Biochemist: The target is a lipoate-protein ligase from Thermoprotei, possibly a single domain of it: MLRKFVFKAKKGLIRVKVDANGTIHEIQITGDFFIYPEEALPLLEKKLIGTPYEKEEVKRAISSFVRENNVQMPFVTEEDFVRAIMGES

The starting antibody Fv, numbered sequentially along each chain, is: VH: QVQLQESGPGLVKPSETLSLTCTVSGFSISSSAFHWVRQAPGKGLEWLGVIMPEGITVYNTPFTSRLTISVDTSKNQFSLKLSSVTAADTAVYYCARIGMRGERHWGQGTLVTVSS VL: EIVLTQSPDFQSVTPKEKVTITCRASQSVGEFFHWYQQKPDQSPKLLIKHADTLASGIPSRFSGSGSGTDFTLTINSLEAEDAATYYCQQSYSLPVTFGQGTKLEIK

Modelled complex:
Amino acid sequence: MLRKFVFKAKKGLIRVKVDANGTIHEIQITGDFFIYPEEALPLLEKKLIGTPYEKEEVKRAISSFVRENNVQMPFVTEEDFVRAIMGES
Amino acid sequence: QVQLQESGPGLVKPSETLSLTCTVSGFSISSSAFHWVRQAPGKGLEWLGVIMPEGITVYNTPFTSRLTISVDTSKNQFSLKLSSVTAADTAVYYCARIGMRGERHWGQGTLVTVSS
Amino acid sequence: EIVLTQSPDFQSVTPKEKVTITCRASQSVGEFFHWYQQKPDQSPKLLIKHADTLASGIPSRFSGSGSGTDFTLTINSLEAEDAATYYCQQSYSLPVTFGQGTKLEIK
């Protein structure tokens, strides 16, 4: 099931296009935010493919990715991404 | 449509400061990281440093005492200053940005020669 | 600092042959690993990002493989315009580092 969300973070926007049916089959994340390493975003999307489409599983995948790759996000939080992906306002 | 263009003097005297500006068009610089890379004639690529949002800078170790990277958001420019130059600093200097999807935007490069 | 070591430094190759260039990292860089092509008097051009993803506008004769510490750039059926210097690059850890380069010439 294809879903599109826009989440307004404190200082920016996160746009998500997610196709999930029990698990995430496709996901694209765009918006106005900074992430370092700059190339991390496509790899985060890749990590999310096959993840169960459940808040706690998505949270765990993002937290693991951020920690493993020493990702820095000065304008948005891990929780902002989780809420954007899950469609929470 | 994002374009980066280096500018500055092509000739600098030894012991003086090399100063370059990178002008960015098609994109606002306030939310991105910007890199300087150089290449001595006939040699490989050498990363100099990066400036990130909020003014956080990281310089390559050989340059920490001589290099300053800064931004001017009102002109959509970022700059490089390298002090106390020698002939070893003769190189083509590139500015670069990496997009959110990993796309690269490089300037054309500008040759700076350090000579008396 | 992560050191990238390319092999070979130089290769002279007949057109239409397959070319393999390797790069070894001194420690794991995961998939934060990229390949560039540079022709004389030009800025570097991204060929492959994240070890194996072809950059926009790059011909399909180029491919990349590997993860962690050992990476390979492959050019299938080499063309004359592929004469250039090739660099590997890691972005896993600061400082950003490049391999020493591999110069390809066409016979």
């Amino acid at each position: 099931m294809l879903r599109k969300f826009v989440f307004k973070a404190k200082k920016g926007l996160i746009r998500v296009k997610v196709d999930a049916n029990g698990t995430i089959h496709e996901i694209q994340i765009t918006g106005d935010f900074f992430i370092y390493p700059e190339e991390a975003l496509p790899l985060l999307e890749k990590k999310l493919i096959g993840t169960p489409y459940e808040k706690e599983e998505v949270k765990r995948a993002i937290s693991s990715f951020v920690r493993e790759n020493n990702v820095q996000m000065p304008f948005v939080t891990e929780e902002d991404f989780v809420r954007a992906i899950m469609g929470e306002s | 449509q994002v374009q980066l263009q280096e500018s500055g003097p092509g000739l600098v005297k030894p012991s003086e400061t090399l100063s370059l500006t990178c002008t960015v068009s098609g994109f606002s610089i306030s939310s991105s990281a910007f890199h300087w890379v150089r290449q001595a004639p006939g040699k490989g690529l050498e990363w100099l440093g990066v400036i990130m949002p909020e003014g956080i800078t990281v310089y390559n170790t050989p340059f920490t005492s001589r290099l300053t990277i800064s931004v001017d958001t009102s002109k959509n420019q970022f700059s490089l200053k390298l002090s106390s130059v020698t002939a070893a600093d003769t190189a083509v200097y590139y500015c670069a940005r990496i997009g959110m999807r990993g796309e690269r935007h490089w300037g054309q490069g500008t040759l700076v020669t350090v000579s008396s | 600092e992560i050191v990238l070591t390319q092999s070979p430094d130089f290769q002279s190759v007949t057109p239409k042959e397959k070319v393999t260039i390797t790069c070894r990292a001194s420690q794991s860089v995961g998939e934060f690993f990229h390949w560039y092509q540079q022709k004389p008097d030009q800025s570097p051009k991204l060929l492959i990002k994240h070890a194996d993803t072809l950059a926009s506008g790059i011909p399909s004769r180029f491919s990349g493989s590997g993860s962690g510490t050992d990476f390979t750039l492959t050019i299938n059926s080499l063309e004359a315009e592929d004469a250039a210097t090739y660099y590997c690059q890691q972005s896993y850890s600061l400082p950003v580092t490049f391999g020493q380069g591999t110069k390809l010439e066409i016979k």

Structural biologist: Every structure and binding outcome here is predicted, and none is measured.

Biochemist: The first candidate combines heavy Arg104Glu/light Tyr92Phe. What happens?

Structural biologist: The arginine forms a salt bridge with target Glu39, and the tyrosine hydrogen-bonds to the backbone of target Glu68. The pair ranks worse than the start, which remains the running best. The new glutamate finds no stable partner, while the phenylalanine rests against target Asn69 without the hydrogen bond. Either lost polar interaction could be responsible.

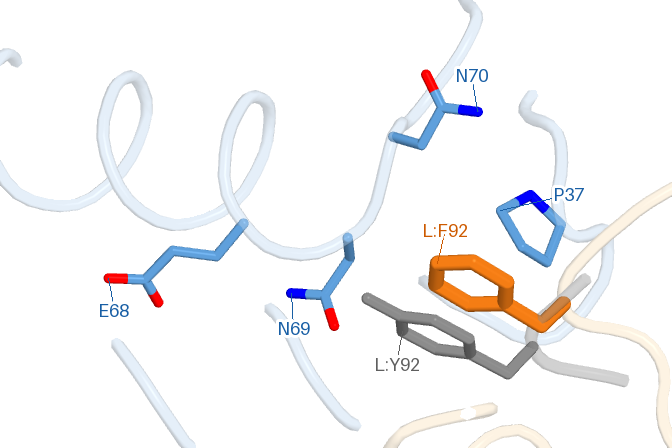
Light Tyr92Phe is shown with the old side chain gray, the new one orange, and target Pro37, Glu68, Asn69 and Asn70 blue. Dashes in these pictures mark polar contacts in a single prediction; only those that persist from model to model count as bonds in the text.

Biochemist: What about light His50Phe?

Structural biologist: The histidine lies against target Glu39, Pro42 and Leu43 and hydrogen-bonds to that glutamate's backbone. The replacement comes out behind in the prediction. Phenylalanine keeps those neighbours but cannot make the bond, suggesting that the ring's polarity is useful.

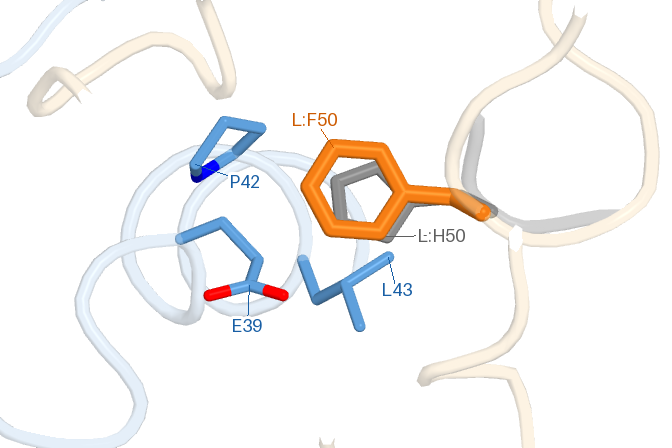
Light His50Phe appears beside target Glu39, Pro42 and Leu43.

Biochemist: And heavy Ile98Leu, in CDR-H3?

Structural biologist: The isoleucine sits against target Glu38 and Glu39. Leucine ranks far worse. No reliable binding arrangement emerges, so contacts cannot explain it, though the position of the side chain's branch may matter.

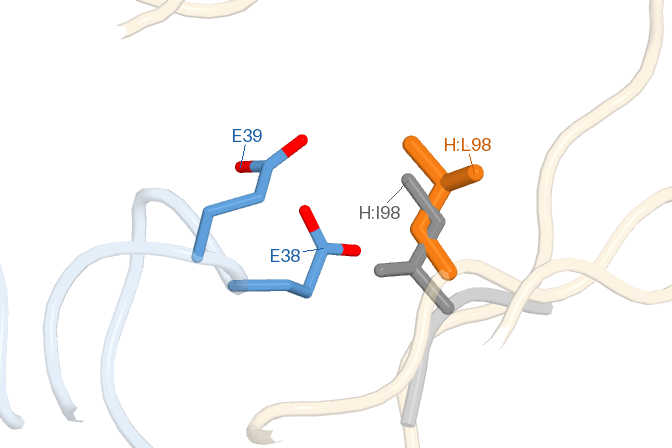
Heavy Ile98Leu is shown with target Glu38 and Glu39.

Biochemist: How does heavy Ile98Val/light Glu31Leu fare?

Structural biologist: This changes the same isoleucine, plus a glutamate that touches target Leu43 and pairs with target Lys46. It comes out ahead and becomes the running best. Valine retains the isoleucine's contacts, and leucine meets target Leu43 without the salt bridge. Valine preserves branching near the backbone, while leucine offers a hydrophobic partner for target Leu43, so either could help.

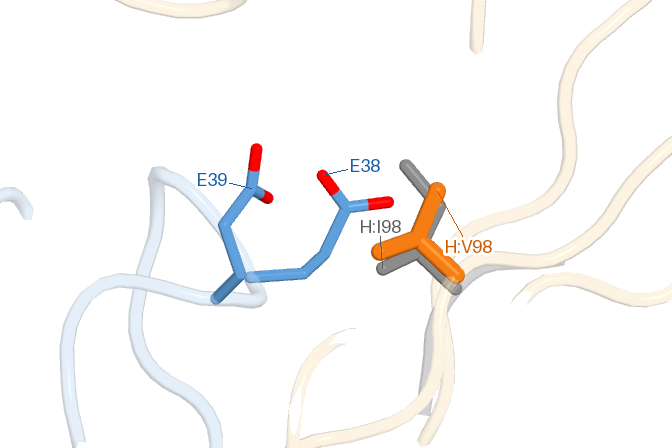
Heavy Ile98Val appears beside target Glu38 and Glu39.

Biochemist: Building on that, what does light Leu31Ile do?

Structural biologist: The leucine leans on target Leu43, and its isomer ranks far worse. Isoleucine only grazes that residue, and contacts rearrange elsewhere, with heavy Met52 leaving target Tyr36. Shape apparently matters here beyond hydrophobicity.

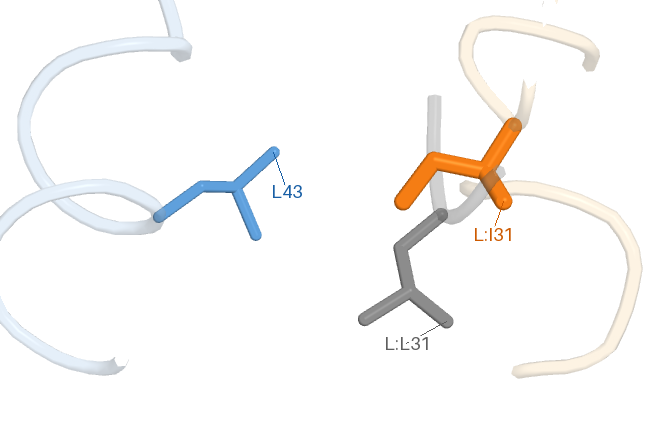
Light Leu31Ile is shown with target Leu43.

Biochemist: What about heavy Arg101Tyr/light Asp52Tyr?

Structural biologist: The arginine hydrogen-bonds to the backbone of target Ile29 and forms a salt bridge with target Glu45; the aspartate just brushes target Lys46. This candidate falls far behind. Heavy Tyr101 rests on target Pro42, and light Tyr52 makes no lasting contact. Losing the arginine's bonds is the likelier cause, though the pair cannot establish that.

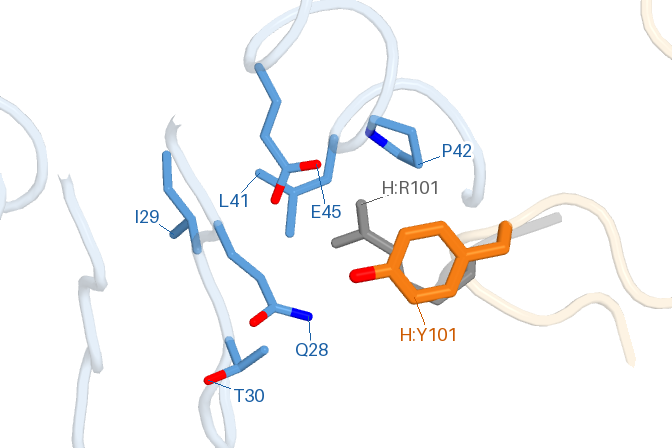
Heavy Arg101Tyr appears with nearby target residues, including Ile29, Pro42 and Glu45.

Biochemist: And heavy Arg101Asp alone?

Structural biologist: The same links to target Ile29 and Glu45 are at stake, and the replacement ranks far worse. Aspartate has no steady hold on the target, and the antibody shifts. A short, negative side chain probably cannot serve either a backbone carbonyl or a glutamate.

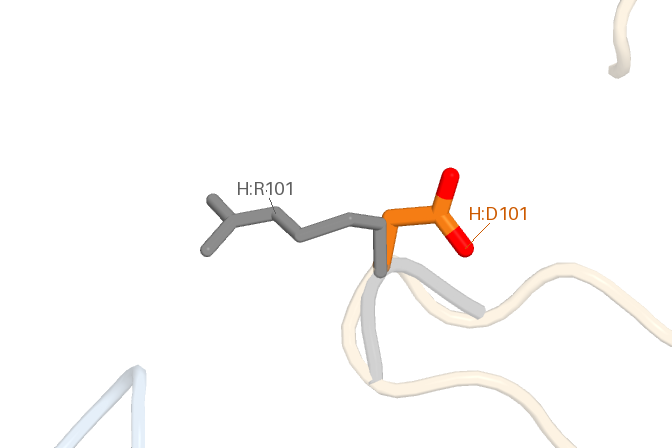
Heavy Arg101Asp is shown with the old binder laid onto the new pose and no target residue close enough to draw.

Biochemist: What happens with heavy Val98Phe?

Structural biologist: Valine fits against target Glu38 and Glu39. Phenylalanine comes out far behind, with no dependable placement of the antibody. Together with the leucine result, this suggests a position suited to compact, beta-branched residues.

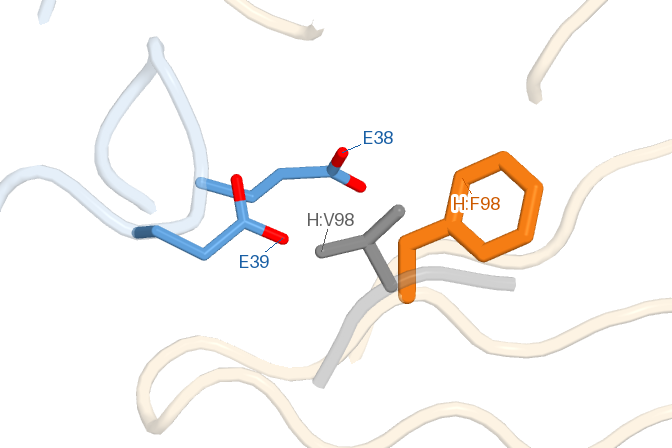
Heavy Val98Phe appears beside target Glu38 and Glu39.

Biochemist: How about heavy Pro53Leu/Arg101Leu?

Structural biologist: The proline nestles against target Phe34 and Phe75, while the arginine holds target Ile29 and Glu45. The pair ranks far worse. The antibody moves, leaving heavy Leu53 skimming target Gly31 through Phe33 and heavy Leu101 hardly reaching target Glu39. Lost aromatic packing and lost polar bonds could both contribute.

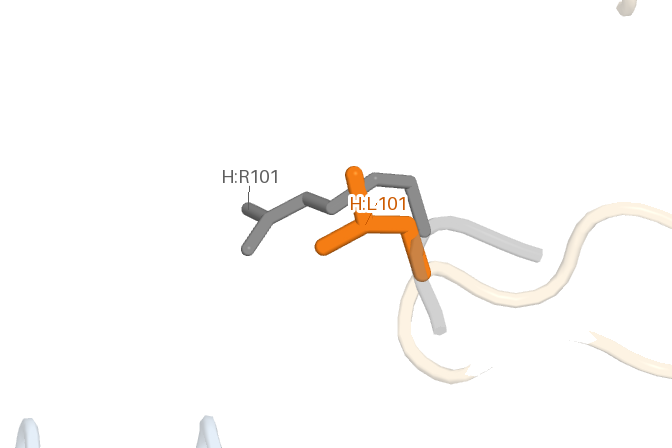
Heavy Arg101Leu is shown with the old binder overlaid on the new pose and no target residue within drawing distance.

Biochemist: And heavy Pro53Leu/light Ser91Ile?

Structural biologist: Alongside that proline, this replaces a serine that hydrogen-bonds to target Glu39. The prediction puts it far behind. Leucine keeps target Phe34 but loses Phe75. Isoleucine touches target Glu39 and makes a backbone hydrogen bond to target Tyr36. Taking a hydroxyl away from a carboxylate may be costly, but its effect is not isolated.

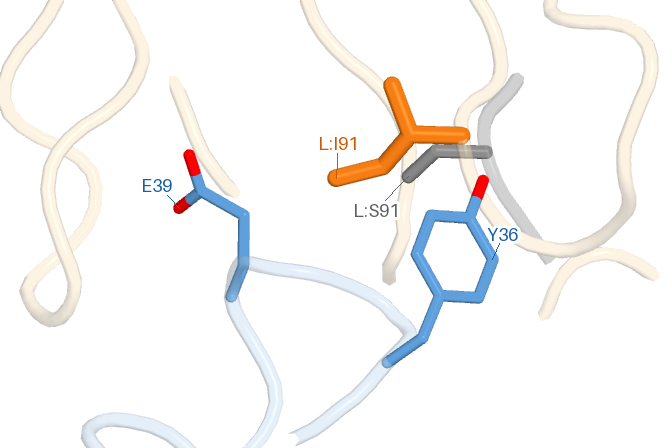
Light Ser91Ile appears with target Tyr36 and Glu39.

Biochemist: What does heavy Pro53Arg/Arg104Tyr give?

Structural biologist: It removes the proline from target Phe34 and Phe75 and the arginine from its salt bridge with target Glu39. It ranks far worse. The modelled complex is too uncertain for reading contacts, so either a charge on the aromatic patch or the missing salt bridge might explain it.

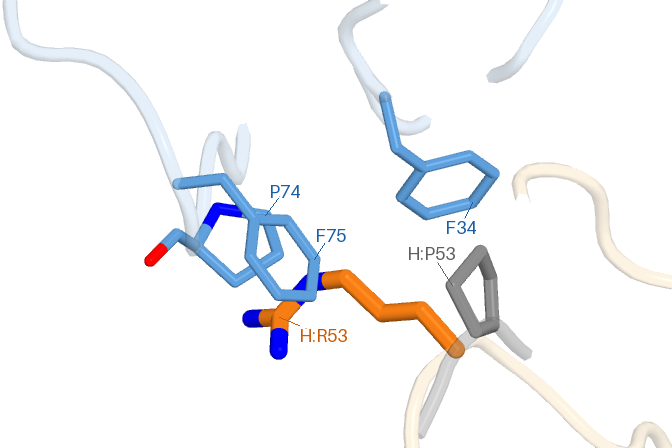
Heavy Pro53Arg is laid onto the earlier design's pose, beside target Phe34, Pro74 and Phe75.

Biochemist: What about light Tyr92Arg?

Structural biologist: Tyrosine bonds to the backbone of target Glu68 and lies against target Asn69. Arginine comes out ahead, giving a new running best. It keeps the backbone bond and adds a hydrogen bond to target Asn69, although some contacts elsewhere lapse, including the salt bridge between heavy Glu54 and target Lys11. A long, positive donor plausibly suits the exposed carbonyls at this helix end.

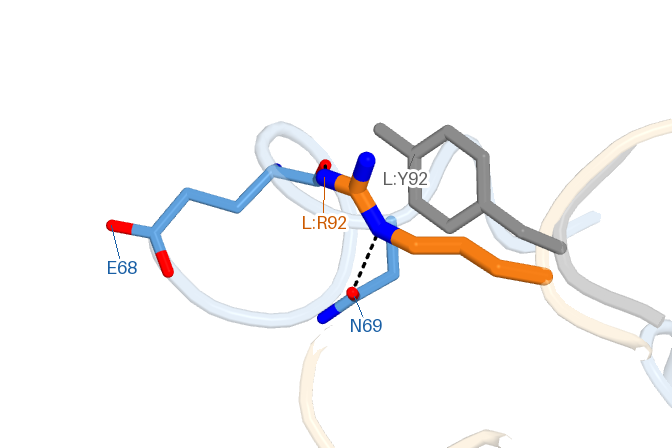
Light Tyr92Arg is shown with target Glu68 and Asn69.

Biochemist: With that in place, how does heavy Met52Leu do?

Structural biologist: Methionine lies across target Phe34 and Tyr36. Leucine ranks worse. It touches both rings, but neighbouring heavy Pro53 loses target Phe75, so the more flexible methionine may let CDR-H2 settle better.

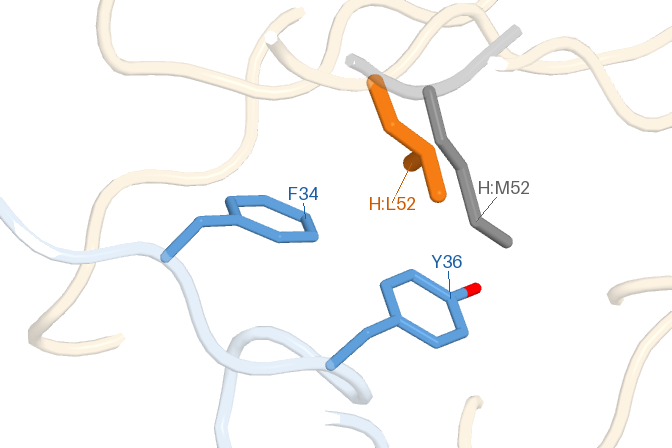
Heavy Met52Leu appears beside target Phe34 and Tyr36.

Biochemist: And light Arg92Asn?

Structural biologist: Arginine hydrogen-bonds to target Glu68 and Asn69, and replacing it puts the candidate behind. Asparagine makes neither bond and only brushes target Pro37. It is probably too short to reach where tyrosine and arginine do.

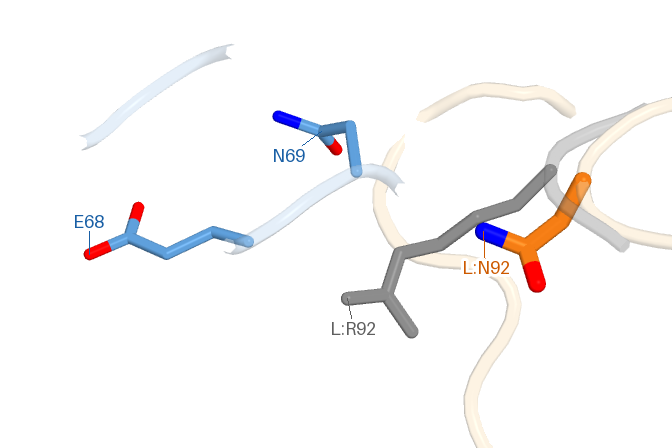
Light Arg92Asn is shown with target Glu68 and Asn69.

Biochemist: What happens with heavy Met100Leu?

Structural biologist: Methionine reaches target Phe33 and Leu41. This candidate ranks far worse. Leucine retains only target Phe33, and light Arg92 loses its bond to target Asn69. The site seems to need a longer, unbranched chain.

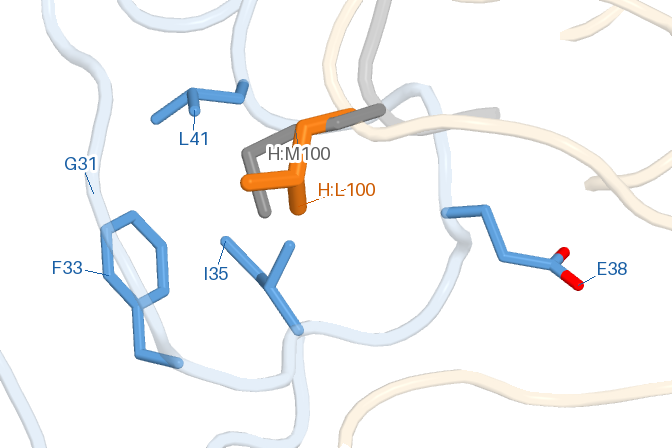
Heavy Met100Leu appears with surrounding target residues, including Gly31, Phe33 and Leu41.

Biochemist: And next door, heavy Gly99Pro?

Structural biologist: Glycine scarcely meets target Glu38. Proline comes out far behind. Its own contact is equally faint and explains little, but the contacts of heavy Met100 and Arg101 change, suggesting that a rigid backbone distorts CDR-H3.

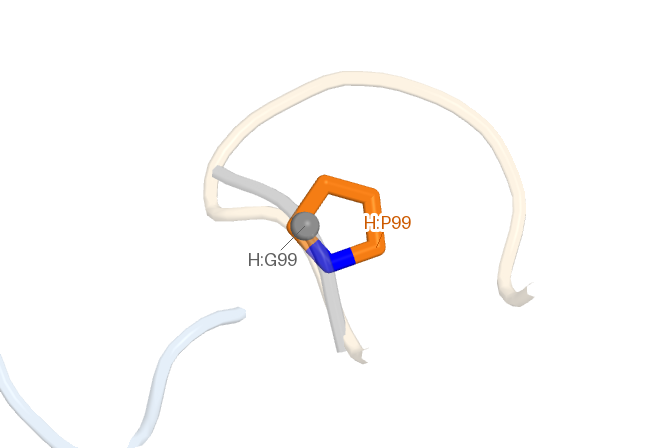
Heavy Gly99Pro is shown with no target residue near enough to draw.

Biochemist: How does heavy Met100Lys/light Phe32Leu fare?

Structural biologist: Methionine touches target Phe33 and Leu41, while phenylalanine covers target Pro37, Glu39, Ala40, Leu43 and Asn69. The pair ranks better and becomes the running best. Both new residues keep those partners, and lysine adds hydrogen bonds to the backbone of target Gly31 and Phe33. Target Glu38 also trades its bond with heavy His35 for bonds with heavy Ser32 and Ala33. Lysine's methionine-like reach and polar tip offer a plausible explanation, but the leucine may contribute too.

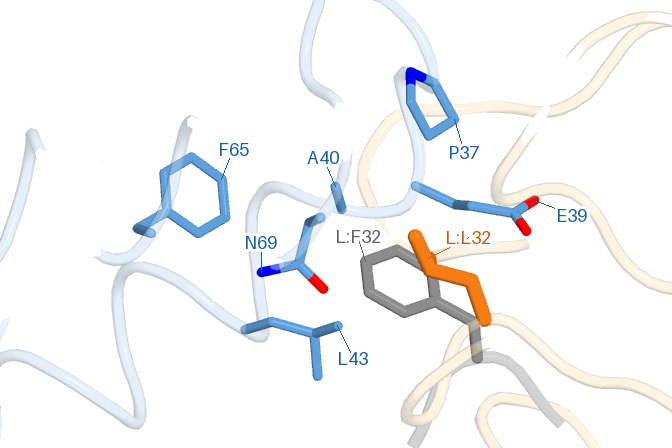
Light Phe32Leu appears with target Pro37, Glu39, Ala40, Leu43, Phe65 and Asn69.

Biochemist: Which design is best overall?

Structural biologist: That one, carrying heavy Ile98Val/Met100Lys and light Glu31Leu/Phe32Leu/Tyr92Arg. It ranks far better than the start, and its interface is predicted with confidence. Its sequence is: VH: QVQLQESGPGLVKPSETLSLTCTVSGFSISSSAFHWVRQAPGKGLEWLGVIMPEGITVYNTPFTSRLTISVDTSKNQFSLKLSSVTAADTAVYYCARVGKRGERHWGQGTLVTVSS VL: EIVLTQSPDFQSVTPKEKVTITCRASQSVGLLFHWYQQKPDQSPKLLIKHADTLASGIPSRFSGSGSGTDFTLTINSLEAEDAATYYCQQSRSLPVTFGQGTKLEIK

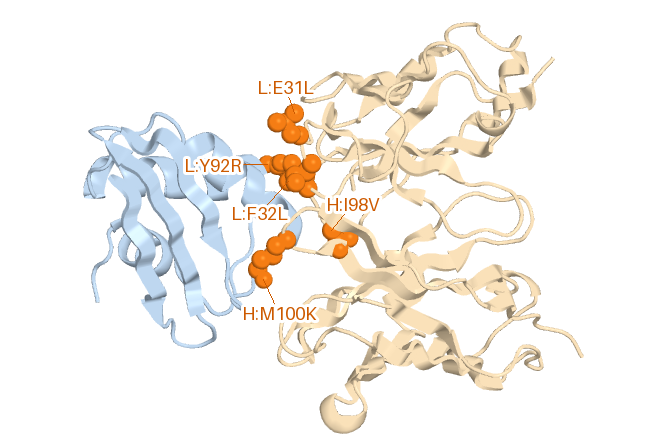
The final complex shows the target in pale blue and the binder in pale orange, with side chains that differ from the start as orange spheres.

Biochemist: So what does this target want from a binder?

Structural biologist: The predictions favor long, positive side chains that reach the target's backbone: heavy Lys100 at target Gly31 and Phe33, heavy Arg101 at target Ile29, and light Arg92 at target Glu68. Heavy Arg101 also pairs with target Glu45. They favor keeping polar partners around target Glu39 too, namely heavy Arg104 and light His34, His50 and Ser91.

For packing, they prefer heavy Met52 and Pro53 on the aromatic patch of target Phe34, Tyr36 and Phe75, valine or isoleucine at heavy 98, and leucine over isoleucine at light 31, beside target Leu43. Light 32 covers a broad surface without needing a ring.

They disfavor stripping out those polar partners, putting acids opposite the target's glutamates, shortening the side chains at heavy 100 or light 92, and stiffening heavy Gly99 with proline. Even swaps between leucine and isoleucine deserve caution, because the predicted fit appears sensitive to where a side chain branches.